The target was a DUF1934 domain-containing protein from Clostridiaceae.

Target sequence: MENKRLISVKTKQLIDGQEETIELISEGIYYKDNDVYIAEYDESEISGMEGTRTTLVIGRDSLNIIRRGTTTSDLRFKKGESHTAFYTTPYGALEITISTNQVNIEADEKGAKVYLEYKMHATGLDPIINKLELNIK

Starting nanobody (VHH) sequence, numbered sequentially rather than by an antibody scheme: EVQLVESGGGLVQPGRSLTLSCAASGFTVSSYLMGWYRQAPGKQRELVAAIFGGSTNYADSVKGRFTISRDNAKNSIYLQMNSLRPEDTALYYCARVYLSVSAPKPSVWGQGTQVTVSS

Backbone model:
Amino acid sequence: MENKRLISVKTKQLIDGQEETIELISEGIYYKDNDVYIAEYDESEISGMEGTRTTLVIGRDSLNIIRRGTTTSDLRFKKGESHTAFYTTPYGALEITISTNQVNIEADEKGAKVYLEYKMHATGLDPIINKLELNIK
Amino acid sequence: EVQLVESGGGLVQPGRSLTLSCAASGFTVSSYLMGWYRQAPGKQRELVAAIFGGSTNYADSVKGRFTISRDNAKNSIYLQMNSLRPEDTALYYCARVYLSVSAPKPSVWGQGTQVTVSS
């Protein structure tokens, strides 16, 4: 109840000269655990990941997105880092390389704002530039 | 302007075949994850088949009977439906899927094409 927050994730992509924006808002919980802030929420059919629980680990200079259930992943975003991850989705298993250009984090006991800029590259496709805004209130 | 247009639906007898087509304009299909969905009366829309790069994936209910394919020159995707059953009766939609680490979900839909399987 007192941990309850609205978690907004807005993502902007630029592909083939077209800009597309999607915003998803979920109810979840938000709390501090040692040196990090944790947000947790259940995915819905709107996100295409029904049956998945998402955990956001919000550090000083990094964000981890952990998914368990029908979708399983462990994704890390930290400035200057690049890594390859397997991202299991209802559409299949994808091998993605994520290269993080920017991470800006403002977080306290009341909520968080996270900005990410990263390049996402799935095998066989052109790299995609993504800008992500996370807002927890 | 981004558009998806489905065609090829119709009324067929059980055991027969149909090919659905989805023509895309305003974007390149090979740059996106593309999917076929269906919605039967009174049910939620469900993913039937997906194609991404060189990979395909299918719902368990259609594996071995349906095949998704892509023709890059025609900027189109197809759904070959074999051994059709009455439970395959649905409105079939082509979709472009927004691939994001935060929320992979359909972002563009076609209008749908009706497939009815009955005697």

All structures and changes in binding described here were computational predictions, and none was confirmed by experiment.

## Candidate 1: K105R

K105R, in CDR3, was predicted to bind about as well as the starting design, which remained the current lead. Arginine lay against target I22 as lysine had, probably because both offer a long aliphatic stem beneath a positive charge.

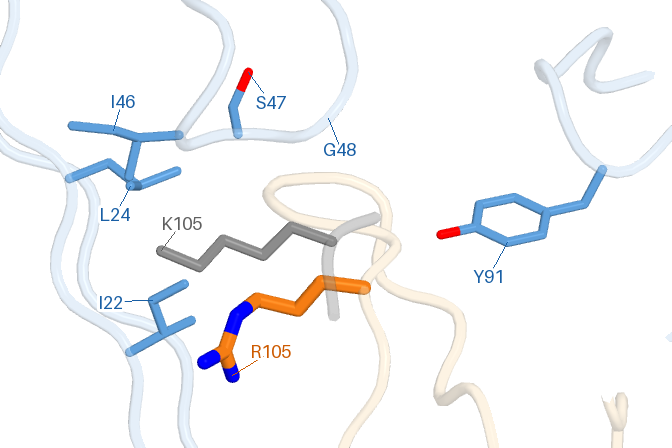
K105R near target I22, I46 and S47, with the old side chain in gray, the new one in orange and target residues in blue. Here and below, any dashes link polar atoms that lie close in one sampled model; some don't hold up in repeat predictions, and the text doesn't count them.

## Candidate 2: S31K+L99E

Combining S31K in CDR1 with L99E in CDR3 gave worse predicted binding. Binder S31 had only grazed target I15 and L125, whereas L99 had rested on target L94 and M120 and hydrogen-bonded through its backbone to Q13. The mutant could not be placed reliably on the target. A carboxylate in that nonpolar patch was a plausible cause, but neither mutation was tested alone.

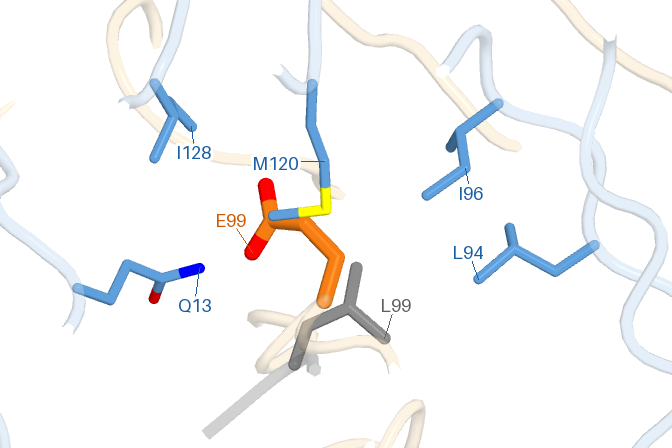
L99E with target Q13, L94, I96 and M120.

## Candidate 3: F52Y

The CDR2 mutation F52Y left predicted binding essentially unchanged and was not kept. Phenylalanine had contacted target L94, A122 and L125, and tyrosine retained the leucines but not A122. Binder S31 gained a hydrogen bond to target D126, with no evident net benefit.

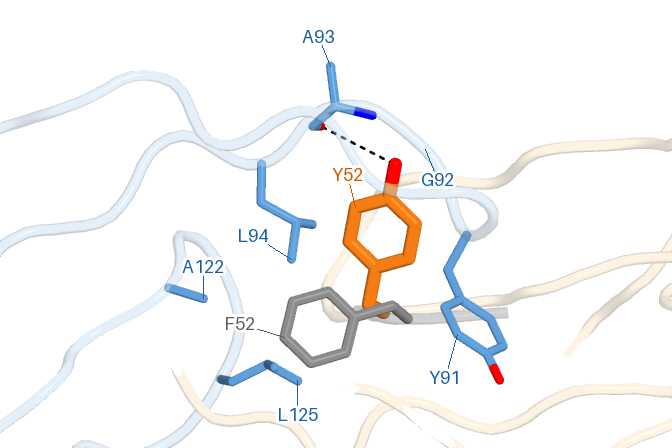
F52Y beside target L94, A122 and L125.

## Candidate 4: F52Q+K105R

F52Q+K105R was predicted to bind worse than the current lead. No dependable model of the complex emerged, so the new contacts were unknown. Because K105R alone had been neutral, the likelier cause was F52Q, which put a polar amide where phenylalanine had met the hydrophobic target residues L94, A122 and L125.

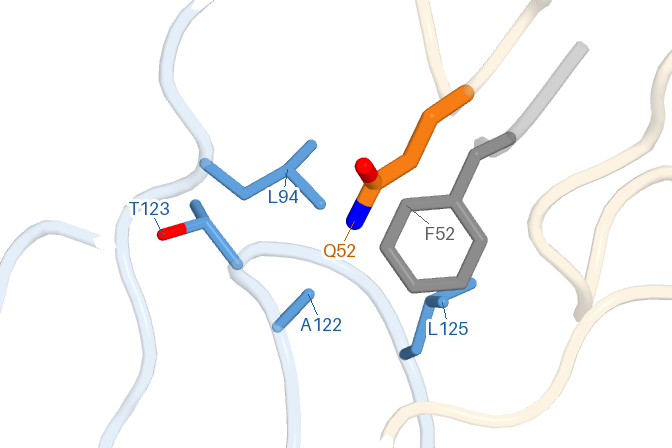
F52Q with target L94, A122, T123 and L125.

## Candidate 5: N57T

With N57T in CDR2, the nanobody was predicted to bind much as before, and the current lead stood. Asparagine had hydrogen-bonded to the backbone of target P90 and leaned on Y91 and G92, which the shorter threonine only brushed. Binder K105 gained contact with target I46. The bond to P90 appeared dispensable.

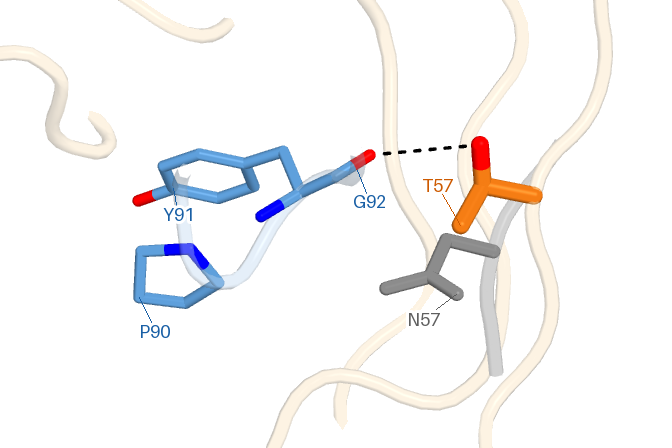
N57T next to target loop residues P90, Y91 and G92.

## Candidate 6: S102G+K105E

The CDR3 pair S102G+K105E was predicted to bind worse. Glycine removed the hydroxyl of a serine that had hydrogen-bonded to target T11, while glutamate reversed the charge of a residue lying against target I22. Either change, or added loop flexibility, could have been responsible, and the modelled complex was too uncertain to distinguish them.

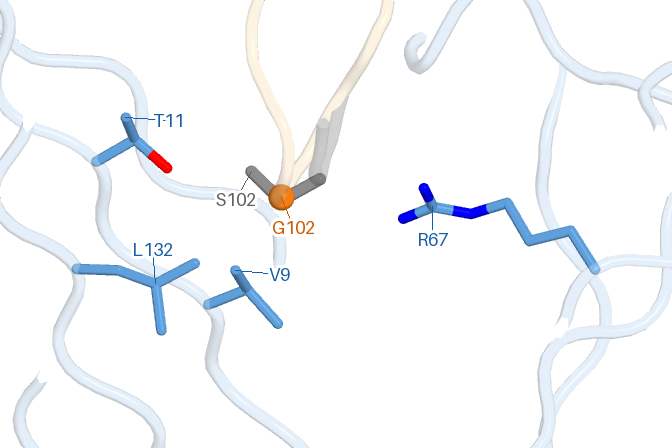
S102G among target V9, T11, R67 and L132.

## Candidate 7: F52V

F52V, in CDR2, was predicted to bind better and became the current lead. Valine kept contact with target L125 but gave up L94 and A122. Elsewhere, binder Y32 gained a hydrogen bond to the backbone of target I15 and binder K105 reached target I46, while binder V101 lost its backbone hydrogen bond to target Y87. Taken with the tyrosine and glutamine results, this suggested that a compact nonpolar residue suited the site, perhaps by letting neighboring loops settle differently.

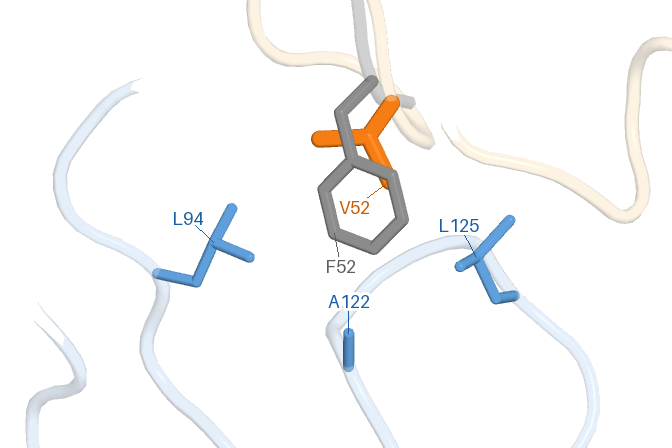
F52V with target L94, A122 and L125.

## Candidate 8: S100N

Adding S100N to CDR3 of the F52V lead made predicted binding worse. Asparagine preserved the backbone hydrogen bond to target Y87 and added contact with Q13, and binder L99 gained contact with target M120. However, hydrogen bonds from binder Y98 to the target T11 backbone and from binder S107 to target E20 disappeared, as did contact between binder K105 and target I46. The larger side chain may have shifted the loop.

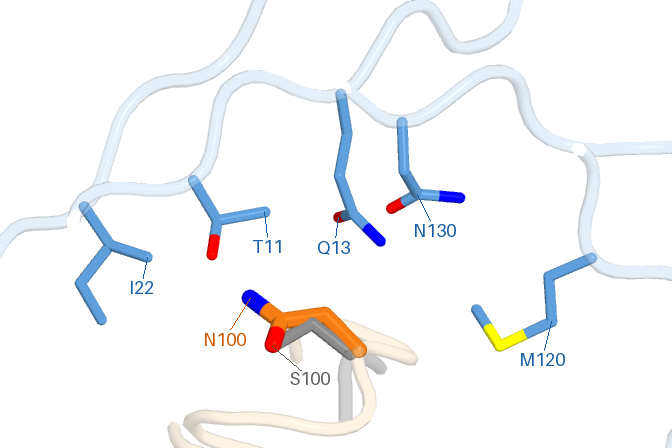
S100N near target T11, Q13, M120 and N130.

## Candidate 9: N57T+P104I

N57T in CDR2 together with P104I in CDR3 was predicted to bind better, and both joined F52V in the current lead. Proline had touched target M49 and made a backbone hydrogen bond to Y91. Isoleucine instead nestled against target Y87, T89 and Y91 and formed a main-chain hydrogen bond with the S47 backbone. Binder T57 kept contact with target Y91 and G92 and added a hydrogen bond to the Y91 backbone. Binder V101 gained contact with target F77 and Y118, although binder Y98 lost its bond to target T11.

The earlier neutrality of N57T pointed toward P104I, which supplies a branched hydrophobic side chain and the backbone NH that proline lacks. That test had preceded F52V, however, so a joint effect remained possible.

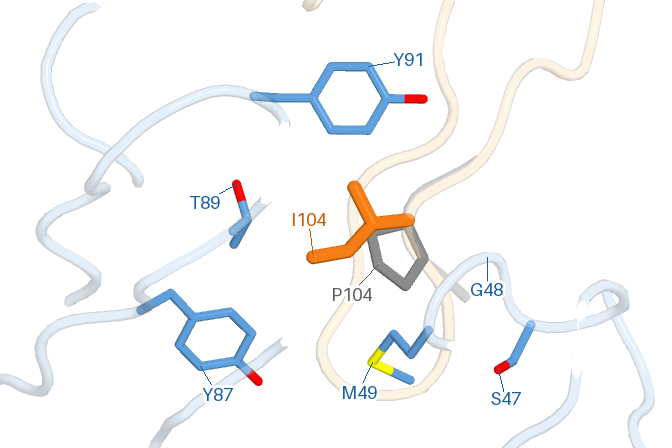
P104I with target S47, M49, Y87, T89 and Y91.

## Candidate 10: I104L

I104L made no appreciable difference to predicted binding, and isoleucine was retained in CDR3. Leucine preserved the backbone bond with target S47 and the contacts with T89 and Y91, but not Y87. The site seemed to accept either aliphatic isomer.

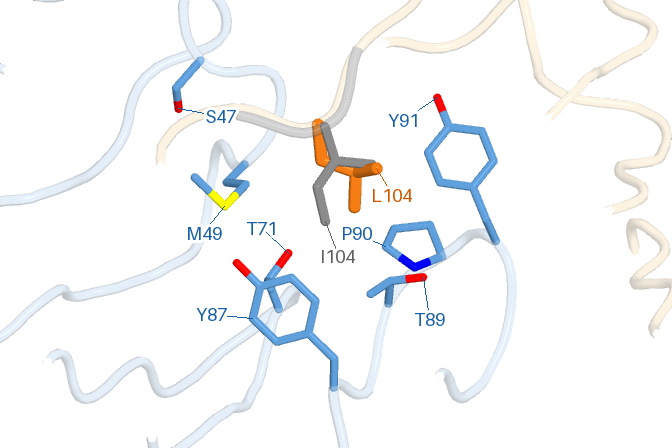
I104L beside target S47, Y87, T89 and Y91.

## Candidate 11: T28Y

The CDR1 mutant T28Y was predicted to bind on a par with the current lead and was not adopted. Threonine had hydrogen-bonded to target D16 through both backbone and side chain, whereas tyrosine simply lay against it. New hydrogen bonds from binder S31 to target D16 and from binder Y98 to the target T11 backbone may have compensated.

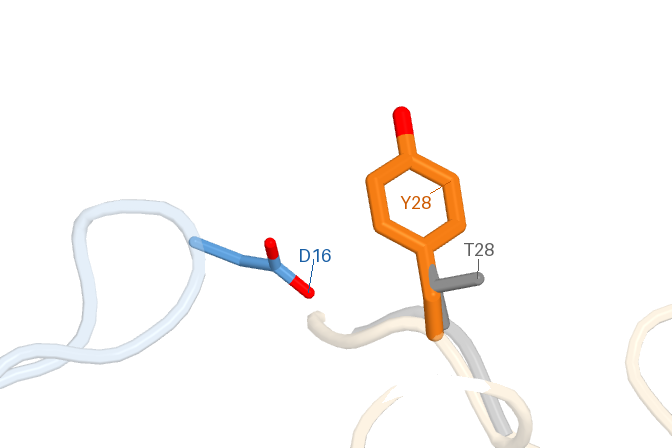
T28Y next to target D16.

## Candidate 12: T57W+S100W

T57W+S100W, spanning CDR2 and CDR3, was predicted to bind far worse. Binder W57 stayed against target Y91 and G92 but lacked threonine's hydrogen bond. Binder S100 had made only glancing contacts, whereas W100 spread across target T11, K12, Q13, E20, T21 and I22. Although binder L99 gained target I96, binder G26 and T28 lost hydrogen bonds to target Q18 and D16, respectively, and binder Y98 left target Q13. The added bulk may have displaced the nanobody, consistent with S100N, but the tryptophans were not tested separately.

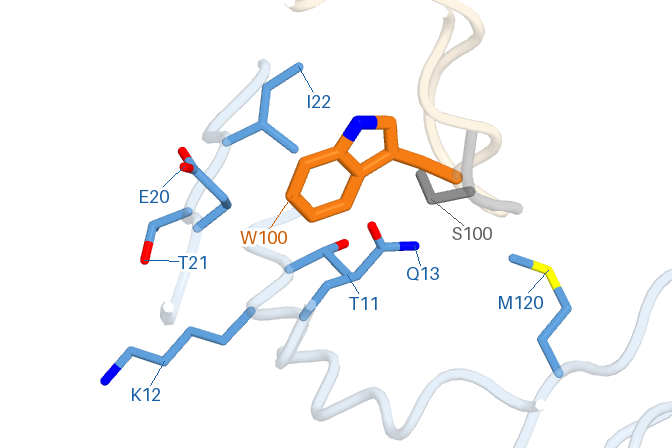
S100W with target strand residues T11, K12, Q13, E20, T21 and I22.

## Candidate 13: Y32H+G53K

Predicted binding was worse with Y32H in CDR1 plus G53K in CDR2. Histidine still touched target I15 but lacked tyrosine's hydrogen bond to its backbone. Lysine settled against target G124, which glycine had scarcely reached. Binder G26 and T28 again lost hydrogen bonds to target Q18 and D16, suggesting a loosened CDR1 that could not be assigned to either mutation alone.

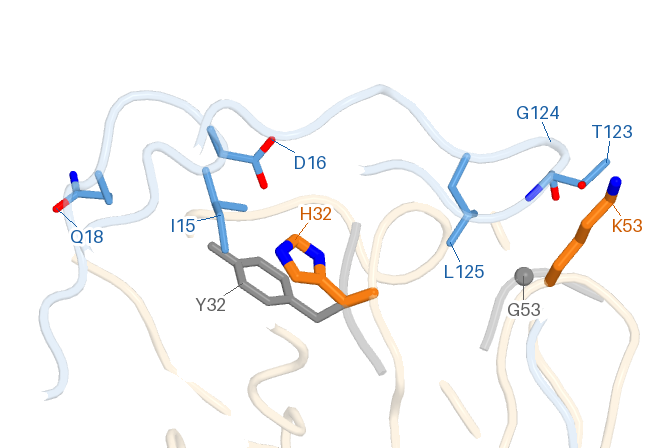
Y32H+G53K near target I15, D16, Q18, G124 and L125.

## Candidate 14: K105L

K105L, in CDR3, was predicted to bind neither better nor worse, so lysine stayed. Leucine kept contact with target S47 but lost both the contact with I46 and the hydrogen bond to its backbone. Binder Y98 regained its bond to target T11, while binder G26 lost its bond to target Q18. A positive charge thus seemed unnecessary here.

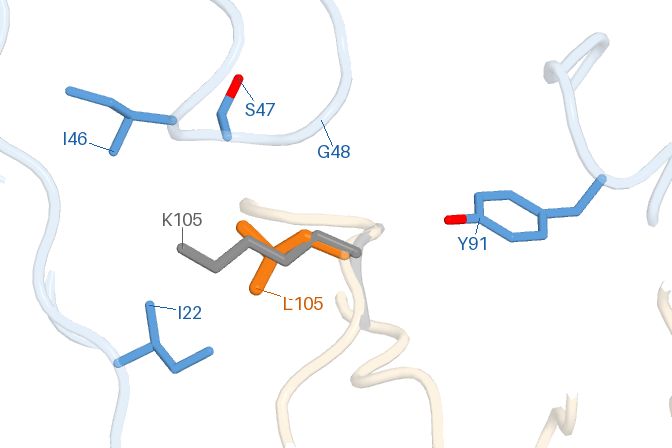
K105L with target I22, I46 and S47.

## Candidate 15: R96S

The CDR3 mutation R96S gave similar predicted binding and was not carried forward. Arginine had formed a salt bridge with target E20, whereas serine made no persistent contact. Binder Y98 and S107 also lost their interactions with E20, and binder G26 its bond to target Q18. The contacts did not explain why these losses were tolerated.

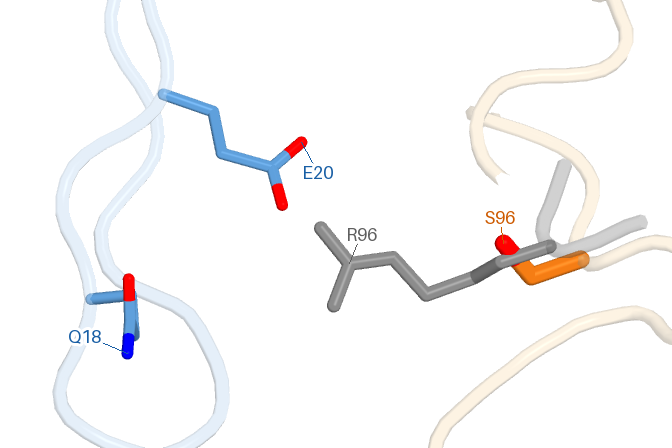
R96S near target Q18 and E20.

## Candidate 16: I104W+S107R

I104W+S107R, both in CDR3, was predicted to bind worse than the current lead. Tryptophan kept the backbone bond with target S47 and contact with T89, but exchanged Y87 and Y91 for L94. Arginine replaced serine's hydrogen bond to target E20 with a salt bridge and reached I22. Meanwhile, target Y91 lost its contacts with binder L33 and V97 and its hydrogen bond with binder Y37. The large indole may have disturbed this cluster, although its effect was not isolated.

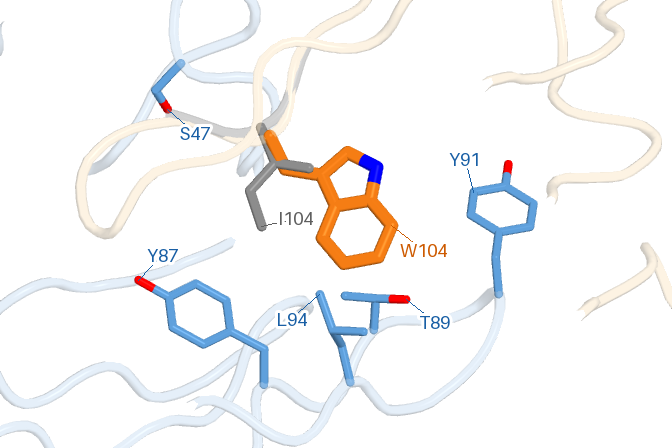
I104W among target S47, Y87, T89, Y91 and L94.

## Final design and target preferences

The best design was candidate 9, carrying F52V+N57T+P104I. It was predicted to bind far better than the starting nanobody, and its interface was modelled with moderate confidence.

Final sequence: EVQLVESGGGLVQPGRSLTLSCAASGFTVSSYLMGWYRQAPGKQRELVAAIVGGSTTYADSVKGRFTISRDNAKNSIYLQMNSLRPEDTALYYCARVYLSVSAIKPSVWGQGTQVTVSS

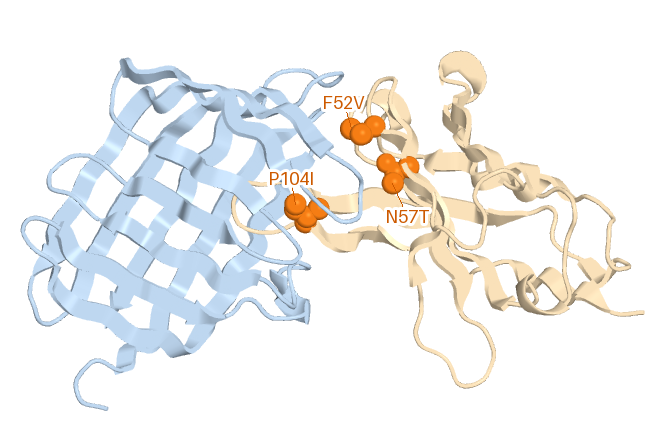
The final complex, with the target in pale blue, the binder in pale orange and the side chains of F52V+N57T+P104I as orange spheres.

The predictions favored a binder that surrounded target Y91 with L33, Y37, L47, T57, V97 and I104. CDR3 supplied further hydrophobic contacts, with L99 on target L94 and V101 on target L75, F77 and Y118. Hydrogen bonds tied binder S102 to target T11, and binder G26, T28 and Y32 to target Q18, D16 and I15. Many of these roles rested on the modelled structure rather than on single mutations.

The preferred binder side chains were small and nonpolar at 52, isoleucine or leucine at 104 alongside threonine at 57, and a small serine at 100. Positions 28, 96 and 105 tolerated the single mutations tried. The predictions argued against enlarging residue 100 and, less directly because the evidence came from paired mutations, against acidic residues at 99 or 105, glutamine at 52, glycine at 102, tryptophan around target Y91, and changes that pulled CDR1 away from the target.